Student: What chemical problem does the TlpA disulfide reductase family protein from Ottowia pose for a binder?

Tutor: The site is largely loops, mixing small polar residues with prolines, tyrosines and arginines. A binder has to cover the nonpolar surfaces while compensating any polar group it takes away from water. Every structure and outcome here is computed rather than measured.

Student: The target sequence is: MNAAPRSVLRRQLCLAAPALLAAGALAGCSRQRAPYSTFTLLDGSAFYSSAFAGSVALVNFWATSCPYCMNEAPQLAALYQHYRPHGLRAVAVAMSYDRAESLNRFMQTRQPPYPVAHDRDGSLARQWGDVRATPTAFVLDRKGRIARRFVGSQLHEVSRLIGKLLSEG

The starting design, an 85-residue minibinder, is: DKVLEAAEAAYLYQEEGDADYLLEFLEDASEFSEEELEEFQELFNEEYGEEDGLRVKAYLKDDLYHFFFYENGDEPVLYLTILKD

Co-folded model of the target and the binder:
């Protein structure tokens, strides 16, 4: 069985960027800018993605109905608390299908140290590349670009990248 | 063939880390029937279990798919929760 028939073609389009070089556009192979977003926090206040400008940032899509997300929540809190004094910004975005009652219970019982938003209409998940799986974390560099997307259980690697980006400057 | 394509995409994502393979897997898996989910789990484990040491555990609960991927151990290396289409 050959290992990679279909997805290799999609990757080759990015790697075949000689057309992009001829047009002077390298954006297809460089870090993409994070989408302009409004995060509606559970208290109803607005938090805008422009608030991340100049900061390394973590945008973490999750749900209370995601058992692994709930299991990793203490480690995520510890990661945030460790890097917050070094300038890390963060928001945890609950998926549209999550229940408001369950989210309120989470806030009361876990008291996360990071901001929590709810993507009630699903627009954030769509804007951020059609996020369909949880947990999904995006690490942004200080220029507001997505340095890396992590899907699934990868908090150790998330923490390592955050530390690297913070040390750079 | 949808099941086979999803299994290949999941395998390639675990091997190469390219997000395009993940997106292919998510597209196919979100439309699985319960029978196709069971077929996917069996196919993935048979095809990639011995030579590559890969396994998956998969189930559907409350319209959410849960996928646990393993590499030569008892703790998952990748866990995904996906809303059923």
């Amino acid at each position: 069985m050959n290992a990679a028939p279909r997805s290799v073609l999609r990757r080759q389009l990015c790697l075949a960027a000689p057309a992009l070089l001829a047009a002077g556009a390298l954006a297809g192979c460089s870090r993409q800018r994070a989408p302009y977003s409004t995060f509606t926090l559970l208290d109803g206040s607005a938090f805008y993605s422009s608030a991340f400008a100049g900061s390394v940032a973590l945008v973490n899509f999750w749900a209370t109905s995601c058992p692994y997300c709930m299991n990793e929540a203490p480690q995520l809190a510890a990661l945030y608390q460790h890097y917050r004094p070094h300038g890390l910004r963060a928001v945890a975005v609950a998926m549209s299908y999550d229940r408001a009652e369950s989210l309120n219970r989470f806030m009361q019982t876990r008291q996360p140290p990071y901001p929590v938003a709810h993507d009630r209409d699903g627009s954030l998940a769509r804007q951020w590349g059609d996020v369909r799986a949880t947990p999904t974390a995006f690490v942004l560099d200080r220029k507001g670009r997505i340095a890396r997307r992590f899907v699934g259980s990868q908090l150790h690697e998330v923490s390592r990248l955050i530390g690297k980006l913070l040390s750079e400057g | 063939d949808k099941v086979l394509e999803a299994a290949e995409a999941a395998y390639l994502y675990q091997e190469e880390g390219d997000a395009d393979y993940l997106l292919e897997f998510l597209e196919d898996a979100s439309e699985f029937s319960e029978e196709e989910l069971e077929e996917f789990q069996e196919l993935f484990n048979e095809e990639y279990g011995e030579e590559d040491g890969l396994r998956v555990k998969a189930y559907l609960k409350d319209d959410l798919y849960h996928f646990f991927f393993y590499e030569n151990g008892d703790e998952p290396v990748l866990y995904l929760t996906i809303l059923k289409d």

Each candidate is compared with the reference, the best design so far. Does the binder replacement L83A improve binding, or is it a liability?

Tutor: Neither; it's predicted to be neutral. The starting design has no reliable placement on the target, so the leucine's role in strand 3 is unknown. The smaller alanine makes no consistent contact, and the start remains the reference.

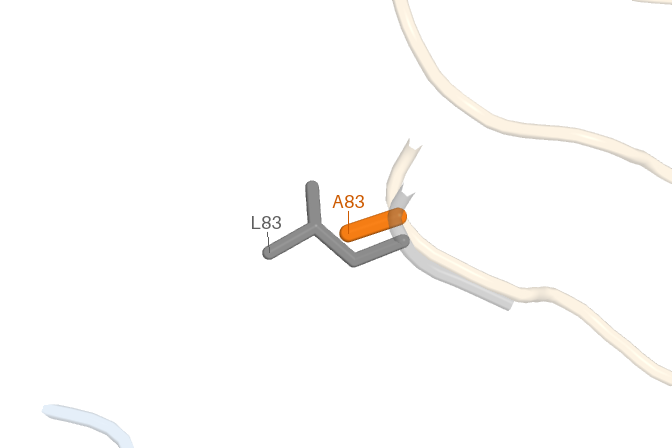
L83A, with the old binder overlaid on the new pose, shows the old side chain in gray and the new in orange; target residues, blue in close-ups, are too distant to appear here. Only one of the repeated predictions is pictured each time, with dashes for its possible hydrogen bonds; some don't hold up in repeat predictions, and the text doesn't count them.

Student: Say we put T81Q into the binder. Gain, loss, or no real change?

Tutor: A predicted loss. Glutamine keeps this strand 3 position polar but gives up threonine's beta branching, which generally suits strands. Neither version docks convincingly, so contacts can't confirm that explanation.

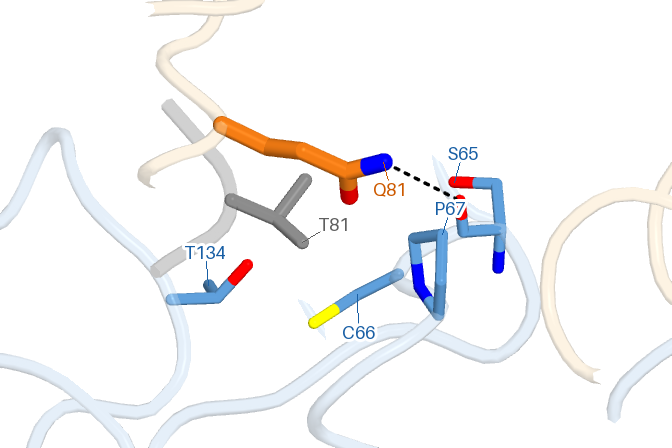
T81Q is shown with target residues S65, C66, P67 and T134.

Student: Characterise the effect of E47Q and I82V together.

Tutor: Unfavourable: predicted binding suffers. The binder loses a charge in helix 3 and a methyl group in strand 3. Its placement stays uncertain, and neither replacement can be blamed alone.

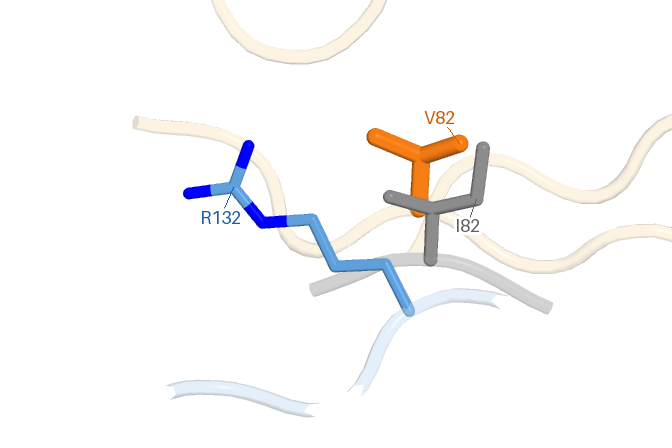
I82V is shown with target R132, the old binder overlaid on the new pose.

Student: Does T81I help, or is it a liability?

Tutor: It's a predicted liability. Isoleucine keeps the beta branch but has no hydroxyl. Since glutamine also fares worse, threonine's combination of small size and polarity may matter, though there is no dependable pose to check this against.

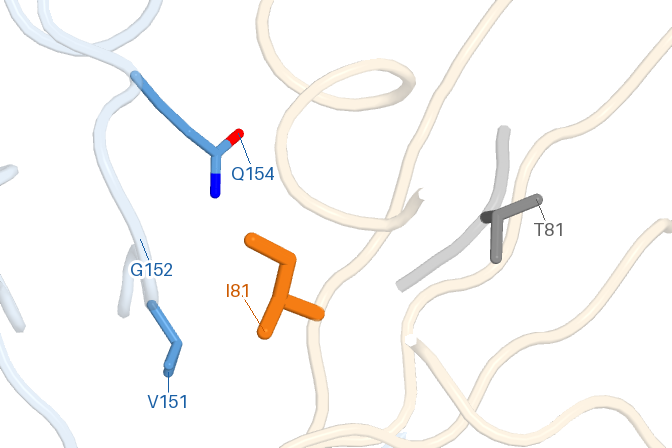
T81I is shown with target V151, G152 and Q154, the old binder overlaid on the new pose.

Student: Suppose the binder carries I82Q. Gain, loss, or no real change?

Tutor: Loss, in the prediction. Exchanging a branched hydrocarbon for a flexible amide might weaken strand 3 or its packing. The complex is unsettled before and after, so that is only an inference.

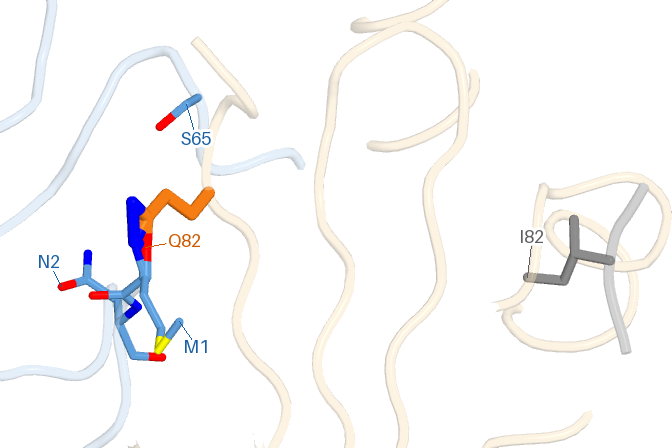
I82Q is shown with target M1, N2 and S65, the old binder overlaid on the new pose.

Student: How would you characterise Y21Q?

Tutor: Neutral: modelled binding is about the same. Binder helix 2 loses an aromatic ring, and the glutamine finds no lasting partner on the target. The replacement isn't kept.

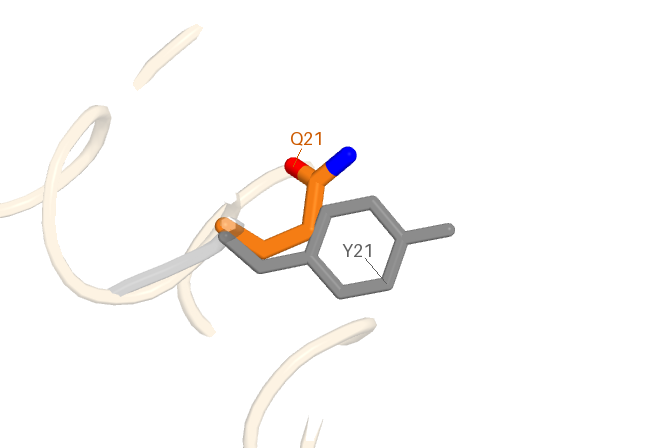
Y21Q is shown with the old binder overlaid on the new pose and no target residue near enough to draw.

Student: Do L64F and L78N together improve binding, or are they a liability?

Tutor: Neither; the pair is computed to be neutral. The reference has no trustworthy contacts to compare, but here binder F64 in strand 2 rests against target S65 and Y97, and binder N78 in strand 3 hydrogen-bonds to the backbone of target S153. Plausible contacts needn't add up to an advantage, and the start stays the reference.

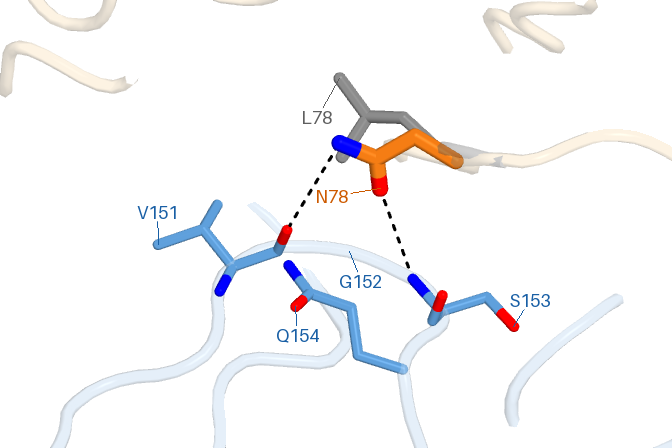
L78N is shown with target V151, G152, S153 and Q154, the old binder overlaid on the new pose.

Student: Say we introduce E24V. Gain, loss, or no real change?

Tutor: A modelled loss. Valine removes a charge from binder helix 2 and generally suits helices less well than glutamate. That could be the cost, but neither design settles into a pose that would tell us.

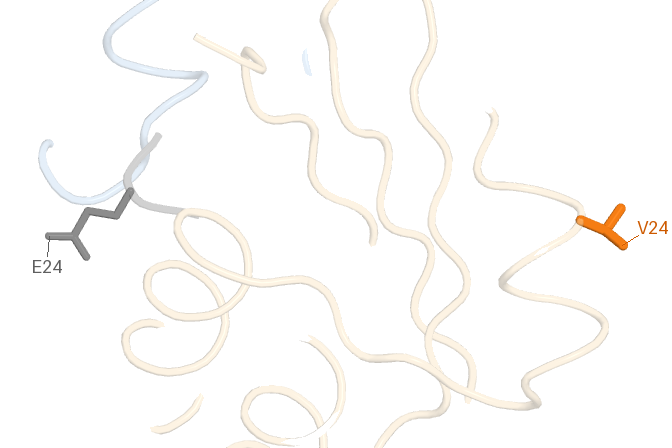
E24V is shown with the old binder overlaid on the new pose and no target residue within drawing range.

Student: Characterise the effect of L64T.

Tutor: Unfavourable: binding is expected to suffer, and placement remains unclear. Threonine is smaller and more polar than leucine. Since phenylalanine is tolerated here, at least alongside L78N, this binder position may prefer nonpolar bulk.

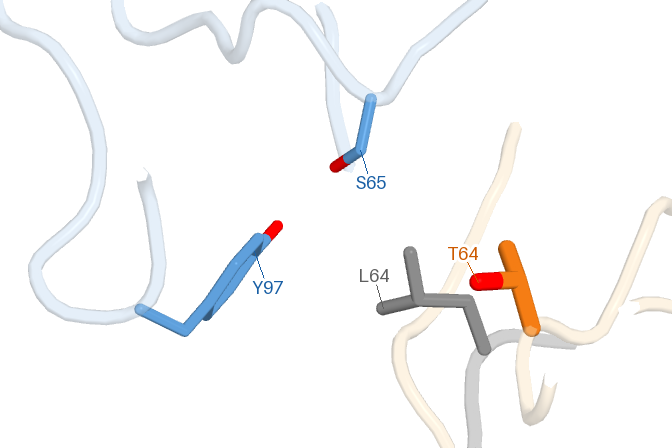
L64T is shown with target S65 and Y97.

Student: Is L83I an improvement or a liability?

Tutor: A liability, by prediction. Isoleucine only moves the branch nearer the backbone, and neither version has a well-defined complex. Contacts don't explain why it costs something when alanine doesn't.

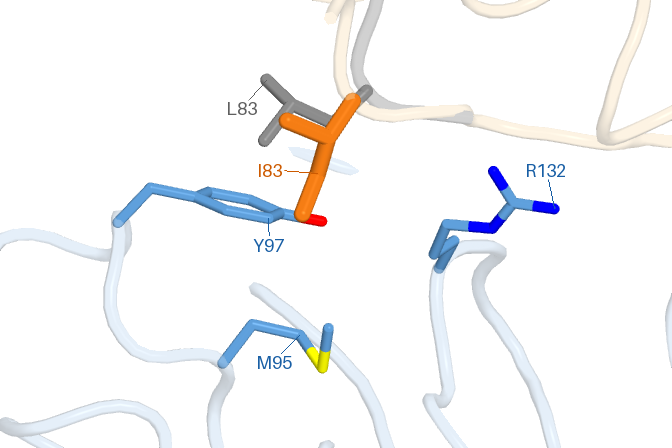
L83I is shown with target M95, Y97 and R132.

Student: Say we combine A19E and L83R. Gain, loss, or no real change?

Tutor: A predicted gain, and this candidate becomes the reference. Where the start has no reliable interface, binder E19 in helix 2 now forms a salt bridge with target R149, and binder R83 lies against target Y97. A carboxylate complements arginine's charge, while arginine's long chain and flat tip suit an aromatic neighbour. Either replacement, or both, could be responsible.

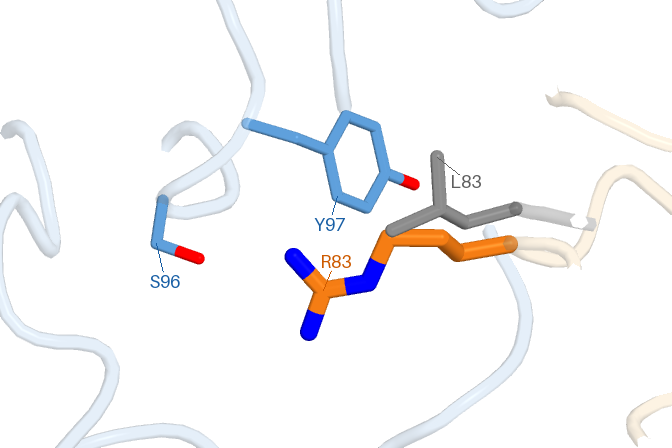
L83R is shown with target S96 and Y97.

Student: Characterise the effect of Y79A on that reference.

Tutor: Strongly favourable: predicted binding improves greatly, and A79 is carried forward. The binder's tyrosine in strand 3 touches target Y68. Alanine keeps that contact, and its backbone now hydrogen-bonds with target S153, including a backbone-to-backbone bond. Elsewhere, binder P76 meets target Y68 and binder D85 forms a salt bridge with target R132, while binder L80 leaves target V151. The bulky ring probably holds the strand too far away for its backbone to pair.

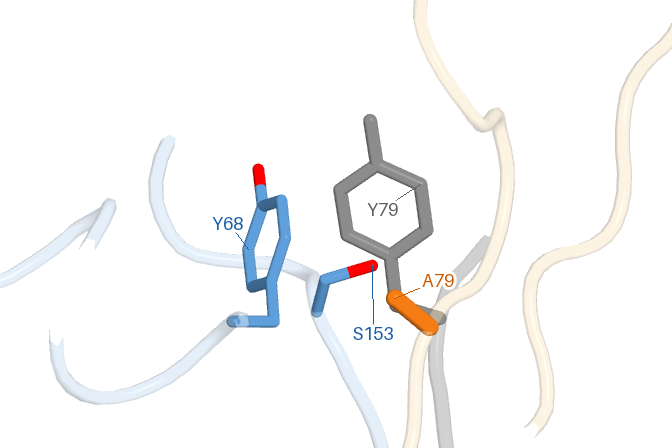
Y79A is shown with target Y68 and S153.

Student: Does L26Q improve binding, or is it a liability?

Tutor: It's a large predicted liability, so the reference stands. Binder L26 in helix 2 sits against target A133, whereas with glutamine the whole binder loses its defined placement. An alanine methyl offers an amide no hydrogen bonds, so the cost may come from burying an unsatisfied polar group.

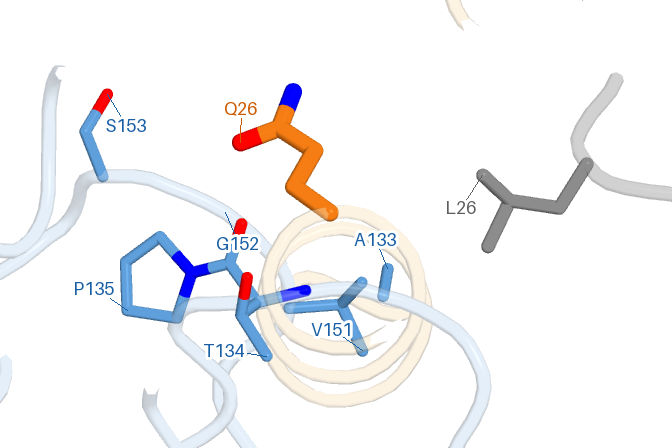
L26Q is shown with target A133, T134, P135, V151, G152 and S153, the variant overlaid on the earlier design's pose.

Student: Suppose we make H66I. Gain, loss, or no real change?

Tutor: A large computed loss, and it isn't kept. Binder H66 in strand 2 leans on target P67, and with isoleucine no convincing complex emerges. Flat aromatic rings often fit well against proline, and a branched aliphatic chain may be unable to reproduce that fit.

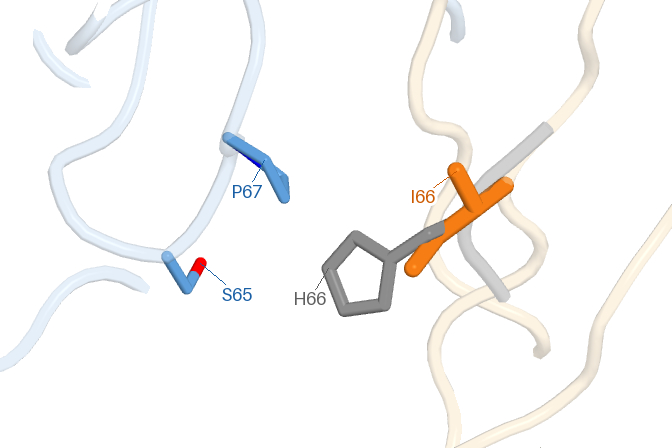
H66I is shown with target S65 and P67.

Student: Characterise the effect of L26V.

Tutor: Favourable: predicted binding improves, making this the reference. Leucine touches target A133, while valine touches both A133 and its neighbour R132. Binder L23 also gains contact with target R149, although binder P76 leaves target Y68 and binder L80 leaves target G152. Given the glutamine result, the position seems to need a nonpolar group, and a shorter one may let the helix sit closer.

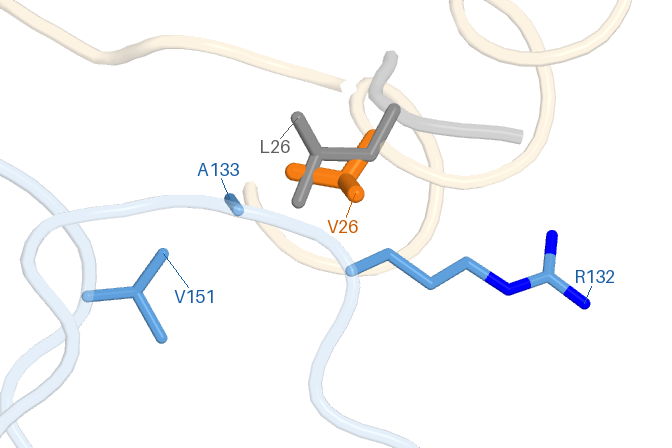
L26V is shown with target R132, A133 and V151.

Student: Which design comes out best overall?

Tutor: The one carrying A19E, L26V, Y79A and L83R. It is predicted to bind far better than the start, with a confidently modelled interface. Its sequence is: DKVLEAAEAAYLYQEEGDEDYLLEFVEDASEFSEEELEEFQELFNEEYGEEDGLRVKAYLKDDLYHFFFYENGDEPVLALTIRKD

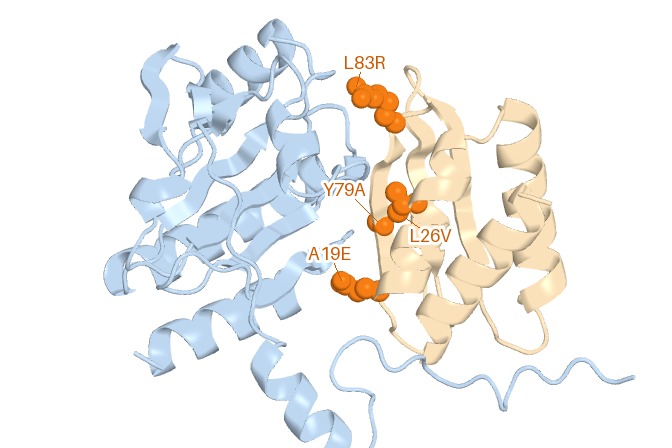
The final complex is shown with the target in pale blue, the binder in pale orange and the side chains that differ from the start as orange spheres.

Student: So what does this target want from a binder?

Tutor: The predictions favour a strand that pairs with the backbone of the target's loops: binder A79 with target S153, and binder T81 with target T134. Position 79 does much better with alanine than tyrosine, and T81, which also touches target C66, is preferred over glutamine or isoleucine in the starting design. Along the same strand, binder L78 and I82 provide nonpolar contact with target G152 and A133, respectively. Binder R83 hydrogen-bonds to target S96 and lies against target Y97, though its benefit can't be separated from that of A19E.

From strand 2, binder H66 and F68 set rings against target P67, and binder L64 covers target S65 and Y97. From helix 2, compact, nonpolar V26 meets target R132 and A133. Binder L22 and L23 touch target V151 and R149, respectively, and binder S30 hydrogen-bonds to target R132, although no candidate tests those three positions or binder F68.

The predictions argue against a bulky ring at binder position 79, glutamine at 26 or 82, threonine at 64, and isoleucine in place of the ring at 66. They favour side chains that cover the target's nonpolar patches while leaving room for the backbones to meet.